Nanobody design against a DUF433 domain-containing protein from Hyphomicrobiales

Target sequence: MESFDRITLEPGKMGGRPCIRGMRVTVGMIVAQIGAGHSVDDVLADFPYLEREDVMQALRYAAWRADEREVVLAGE

Starting nanobody, numbered sequentially along the chain: EVQLVESGGGVVQPGGSLRLSCVASRIISEDFVLAWYRQTPGNQRDWLATIIGYDETYYADSVKGRFTVSRDNAKNTVYLQMNSLRPEDTALYYCRDILQRYWGQGTLVTVSS

Backbone model:
Amino acid sequence: MESFDRITLEPGKMGGRPCIRGMRVTVGMIVAQIGAGHSVDDVLADFPYLEREDVMQALRYAAWRADEREVVLAGE
Amino acid sequence: EVQLVESGGGVVQPGGSLRLSCVASRIISEDFVLAWYRQTPGNQRDWLATIIGYDETYYADSVKGRFTVSRDNAKNTVYLQMNSLRPEDTALYYCRDILQRYWGQGTLVTVSS
């Protein structure tokens, strides 16, 4: 079972978009760089304050959301 | 087309201060990620500092406490305030729009007595 312990959802931060560890780095920012053809190493060089697992979790989170048909939020 | 123009470089004595400017052609928003780099001849560009959105900042250890990045939204400008300058800070300084991967043309800083 995948865990997303590096993905944060804070109301009012980046419009509520999923971010990395409370930083204003969104999952979307990371995915867009990869989608443009840049490597994980390129992303880490551009965001030196990130760790490799941050990038990998962002990608897995995006994949999970892309397959989502109904959302069951934690704590419902 | 993102355009970035650096300015504010010059010659300064050790211990002095300079403020560099980076004027961006697009509206600076909370999605804007801008970083400062520097380069000496024959070497790769070294990351110095990043500002994300309005006020979230990160610094390389080599400049932490001496350099401060800030922004002026009305002027679409990001600043790099450099204090306590040392001869090893002599370099060509660049700003970069991280998400668009666009570089400015650079501004030269020389720290010498």

All structures and binding effects here were computed rather than measured, and they could be mistaken.

In the first round, with I52V in CDR2, predicted binding dropped. Ile52 had packed against the target's Arg24 and Tyr49, whereas the shorter valine reached only Arg24. The binder's Val33 also lost the target's Met29, and new contacts elsewhere, including a salt bridge from its Glu56 to the target's Arg24, apparently did not compensate. The starting design remained the current lead.

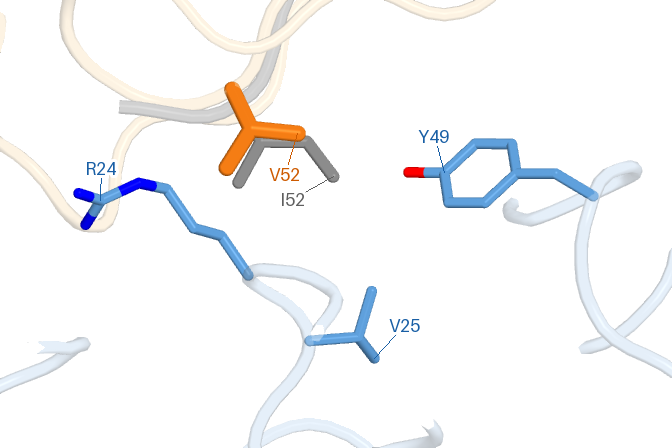
I52V near the target's Arg24, Val25 and Tyr49, with the old side chain gray, the new one orange and target residues blue. Throughout, dashed lines are the polar contacts of just the one model drawn; the description keeps to bonds found in a majority of the models.

Judged against the current lead, the I28L variant's modelled hold on the target was firmer. Neither isoleucine nor leucine made a lasting target contact at this CDR1 position, so the contacts did not explain the gain. I28L was carried forward.

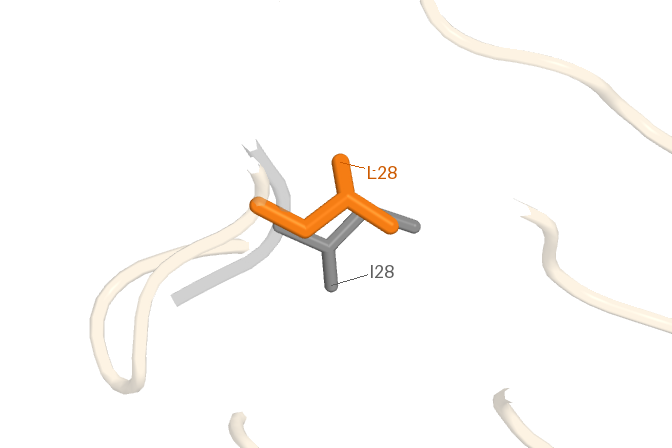
I28L, with no target residue close enough to be drawn.

The next mutation, R101Y in CDR3, was predicted to lose on binding and was dropped. Arg101 had hydrogen-bonded to the target's Gln33 and His38, packed against His38 and formed a salt bridge with Asp46. Tyrosine kept both hydrogen bonds and added packing against Gln33, but a neutral ring cannot supply the salt bridge. The missing charge probably outweighed the extra packing.

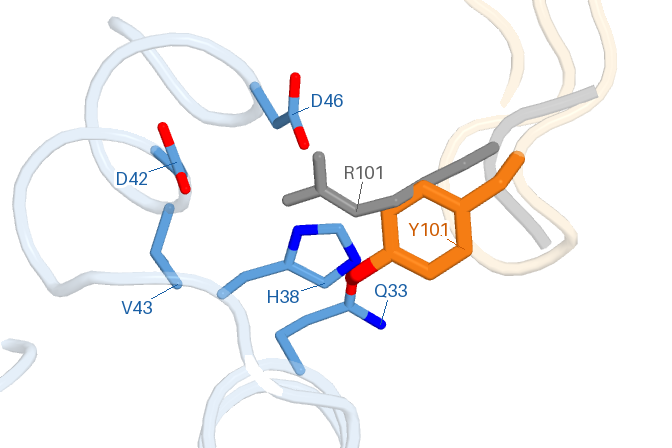
R101Y with the target's Gln33, His38 and Asp46.

D55N, in CDR2, left the binder's expected affinity about the same. Asp55 had only grazed the target's Arg24, and asparagine made no persistent contact, which suggested that the negative charge contributed little. The current lead kept Asp55.

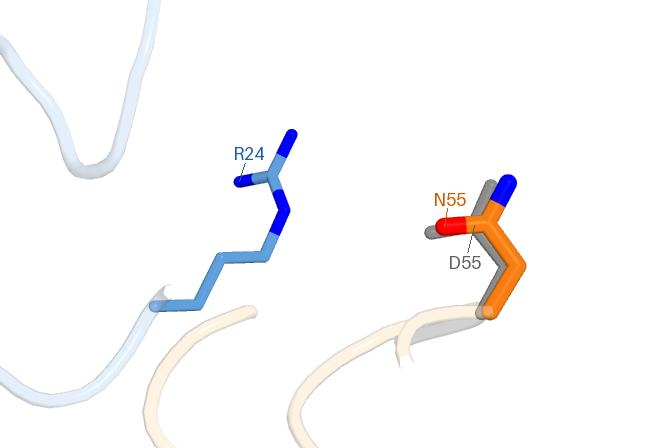
D55N beside the target's Arg24.

The following round tried R96K in CDR3, which made no real difference to computed binding. Lysine preserved the salt bridge from Arg96 to the target's Asp46, and the binder's Ile98 picked up packing against that same aspartate. Either positive side chain seemed able to serve here, and Arg96 stayed.

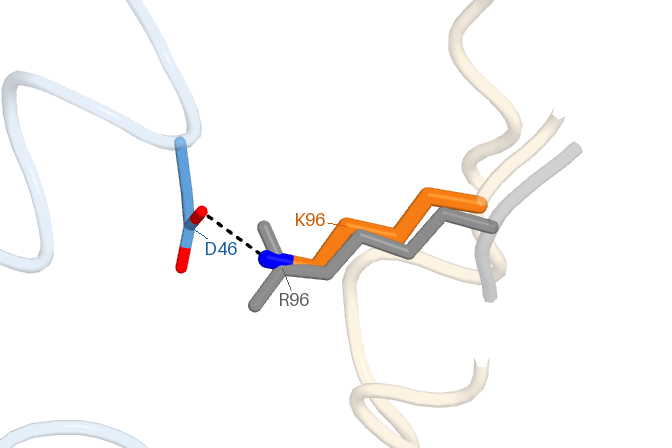
R96K beside the target's Asp46.

With D31H in CDR1 and R96L in CDR3 together, predicted binding fell sharply, and the pair was discarded. Asp31 had formed a salt bridge with the target's Arg17, and Arg96 another with its Asp46. The variant could not be placed reliably on the target. Removing both charge pairs was a plausible cause, but this round could not divide the blame.

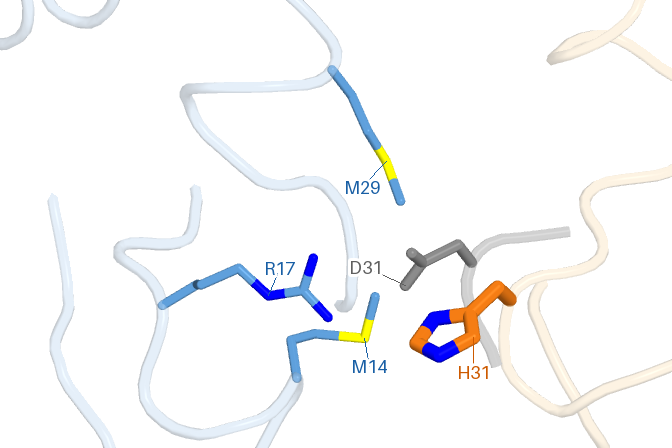
D31H with the target's Met14, Arg17 and Met29.

Combining E30F in CDR1 with T50W in CDR2 gave a far looser modelled hold than the current lead's. Glu30 had packed against the target's Met14 and paired with its Arg17, while Thr50 had rested against its Tyr49. No dependable binding arrangement emerged. Lost charge at position 30, crowding at position 50, or both could have been responsible, and neither mutation was kept.

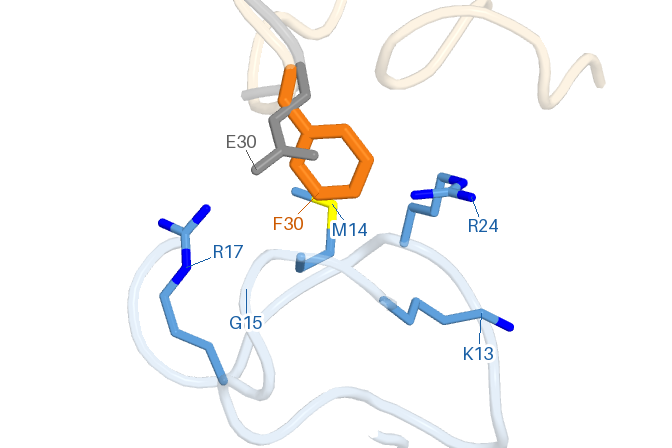
E30F, laid onto the earlier design's pose, with the target's Met14, Arg17 and Arg24.

Against the current lead, E30W likely lost on binding. Tryptophan packed against the target's Met14 and Arg17, but the salt bridge from Glu30 was gone, and the binder's neighboring Asp31 lost its own bridge to Arg17 too. This part of the target appeared to prefer acidic partners to a large aromatic surface, so Glu30 was retained.

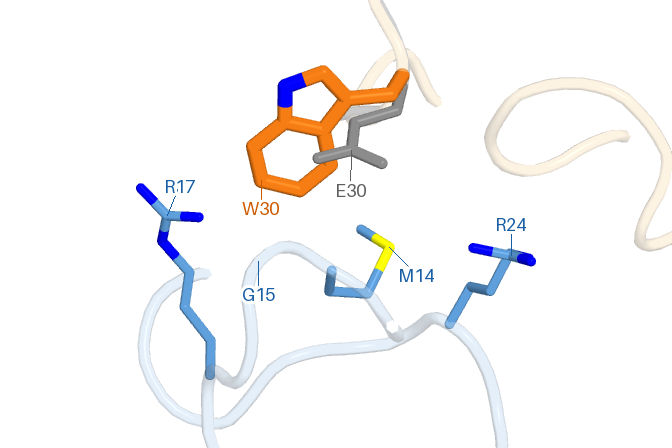
E30W with the target's Met14, Arg17 and Arg24.

D55G was predicted to make the binder bind worse and was set aside. Glycine, like asparagine before it, gave up only a marginal contact with the target's Arg24, so contacts did not account for the difference between them. Glycine's greater backbone freedom may have made the CDR2 loop less settled.

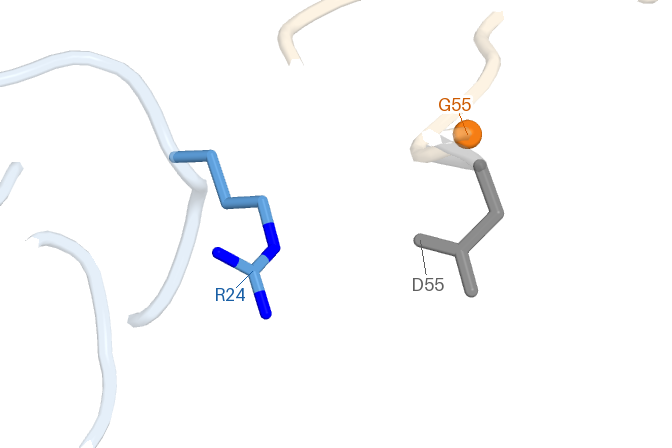
D55G beside the target's Arg24.

Next came Y58L in CDR2, which badly hurt computed binding. Tyr58 had packed against the target's Met23 and Tyr49, and with leucine there was no convincing model of the complex. Leucine is hydrophobic but lacks the broad, flat ring that probably suited those two side chains. The current lead was unchanged.

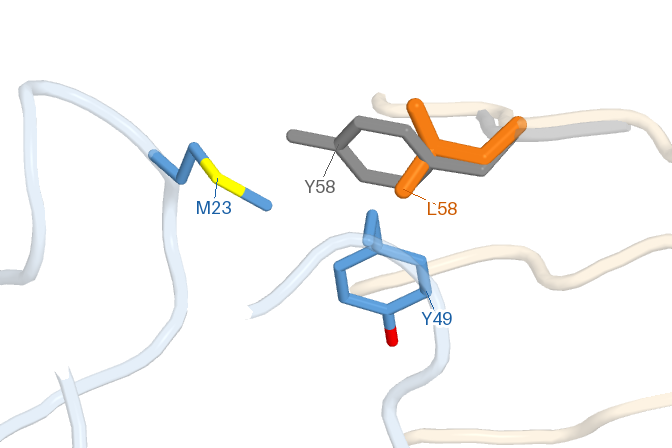
Y58L with the target's Met23 and Tyr49.

With I98E in CDR3, predicted binding rose. Ile98 had packed against the target's Phe47, while glutamate gave up that contact and sat near the target's Asp46, a pairing of like charges that is normally unfavorable. The binder's Leu99 took over the packing against Phe47, which may have helped, but the contacts did not fully explain the gain. I98E joined I28L in the current lead.

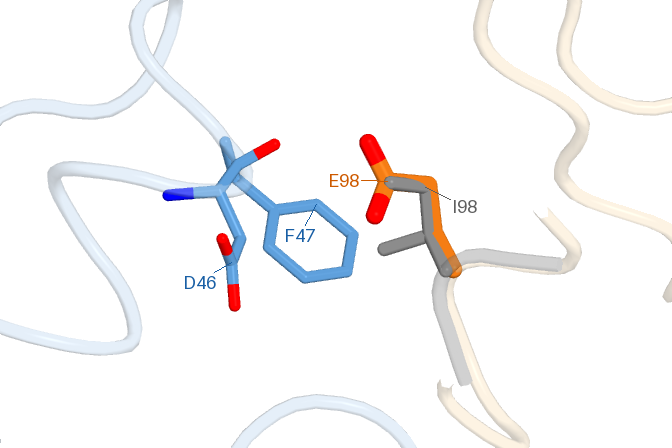
I98E with the target's Asp46 and Phe47.

The E98Y variant's modelled hold was much looser than the current lead's. Tyrosine removed the negative charge near the target's Asp46, yet the binder no longer settled into a credible position. Since isoleucine and glutamate had both been accommodated, the bulky ring may have been too much for this site. Glu98 stayed.

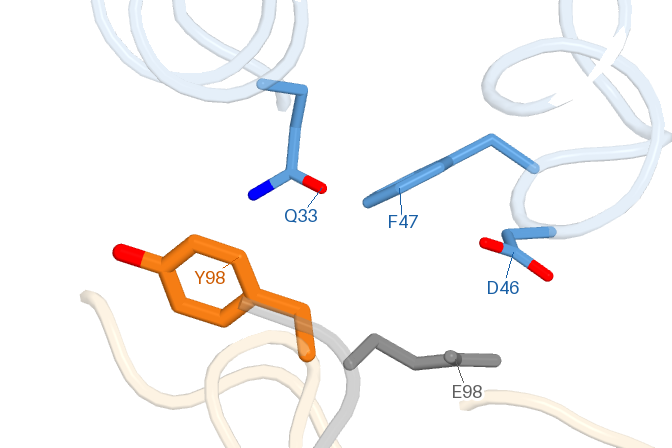
E98Y, laid onto the earlier design's pose, with the target's Gln33, Asp46 and Phe47.

Together, Y58F in CDR2 and R101K in CDR3 likely won on binding. Phenylalanine packed against the target's Met23 and Tyr49 as tyrosine had, suggesting that the hydroxyl was dispensable. Lys101 lost the hydrogen bond to the target's His38 but still packed against it, hydrogen-bonded to Gln33 and paired with Asp46. No new contact explained the gain, and neither mutation could be credited alone. Both entered the current lead.

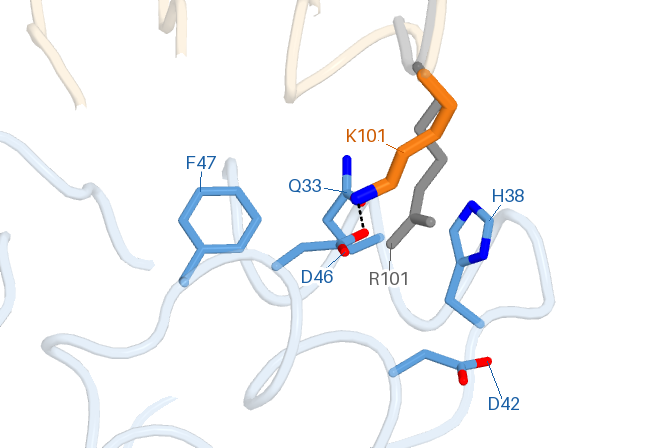
R101K with the target's Gln33, His38 and Asp46.

R96Q was expected to make the binder bind far worse and was not kept. Glutamine is polar but uncharged, and it replaced the salt bridge to the target's Asp46 with no stable contact at all. Given that lysine had been tolerated, positive charge looked like the important property here.

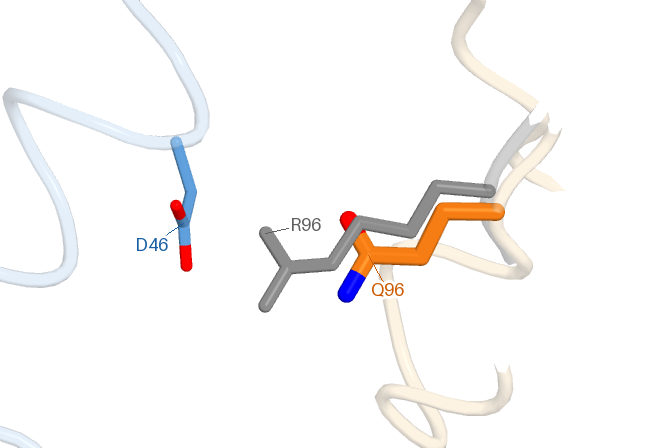
R96Q beside the target's Asp46.

Another round tested L99Y in CDR3, which severely hurt predicted binding. Leu99 had packed against the target's Met29 and Phe47, and its backbone hydrogen-bonded to Gln33. Tyrosine kept the Met29 contact and the hydrogen bond but traded Phe47 for Ala32. Leaving Phe47 uncovered may have been costly, especially as the binder's position 98 no longer packed there. Leu99 was retained.

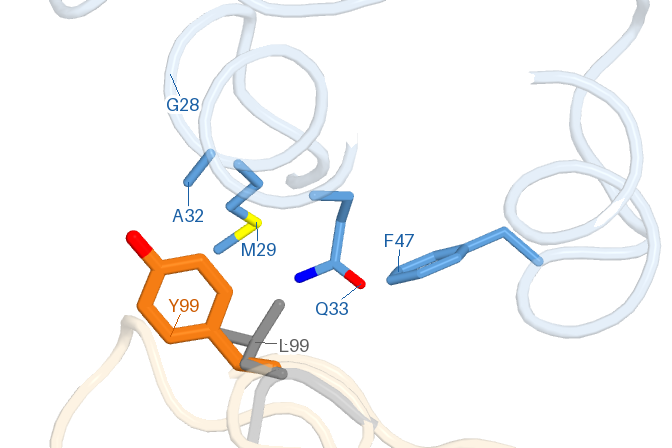
L99Y with the target's Met29, Ala32, Gln33 and Phe47.

With R96L as a single mutation, computed binding dropped, so Arg96 stayed. Leucine lost the salt bridge to the target's Asp46 and made no lasting contact of its own, again pointing to a need for charge. The binder's Glu98 gained packing against the target's Asp46 and Phe47, which perhaps made the loss milder than with glutamine.

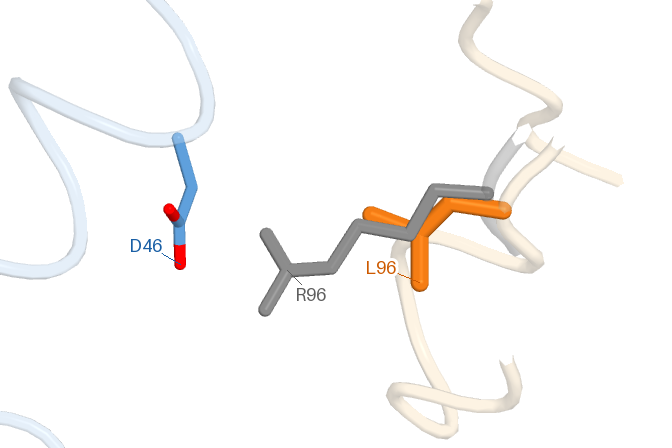
R96L beside the target's Asp46.

E98Y was tried again, now alongside the current lead's Phe58 and Lys101, and its modelled hold was far looser. Glu98 had remained close to the target's Asp46, and replacing it once more left no trustworthy model of the complex. The repeat supported the inference that tyrosine fitted poorly here, and the mutation was discarded.

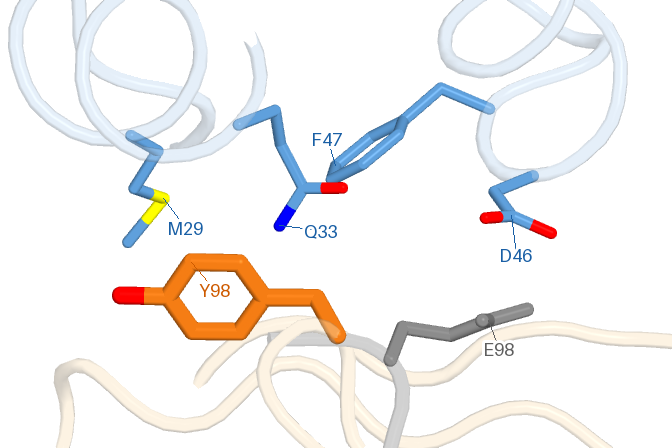
E98Y with the target's Met29, Gln33, Asp46 and Phe47.

The best design overall carried I28L, Y58F, I98E and R101K. It was predicted to bind far better than the starting nanobody, and its interface was modelled with confidence.

Final sequence: EVQLVESGGGVVQPGGSLRLSCVASRILSEDFVLAWYRQTPGNQRDWLATIIGYDETFYADSVKGRFTVSRDNAKNTVYLQMNSLRPEDTALYYCRDELQKYWGQGTLVTVSS

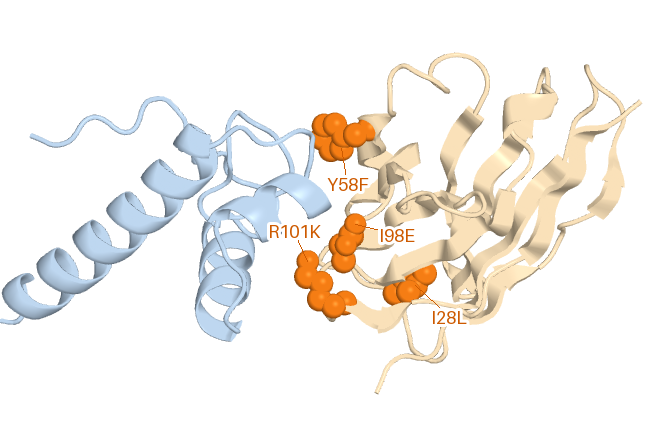
The whole final complex, with the target pale blue, the binder pale orange and the side chains that differ from the start as orange spheres.

Taken together, the predictions favored matching the target's charges at two sites. Its helical Asp46 called for positive side chains at binder positions 96 and 101, where either arginine or lysine made the salt bridge, and position 101 also engaged the target's Gln33 and His38. The target's loop residue Arg17 was served by the binder's acidic Glu30 and Asp31, although Asp31 was never changed alone.

For packing, the predictions favored an aromatic ring at binder position 58 against the target's Met23 and Tyr49, isoleucine at 52 to span its Arg24 and Tyr49, and leucine at 99 across its Met29 and Phe47. The binder's Val33, Trp47, Thr50 and Glu56 also lined the interface but were not tested individually. Leu28 and Glu98 were preferred for reasons the contacts left unclear.

The changes to avoid, on these predictions, were neutral residues at binder positions 96 and 101, smaller aliphatic side chains at 52 and 58, glycine at 55, and bulky aromatic rings at 30, 98 and 99.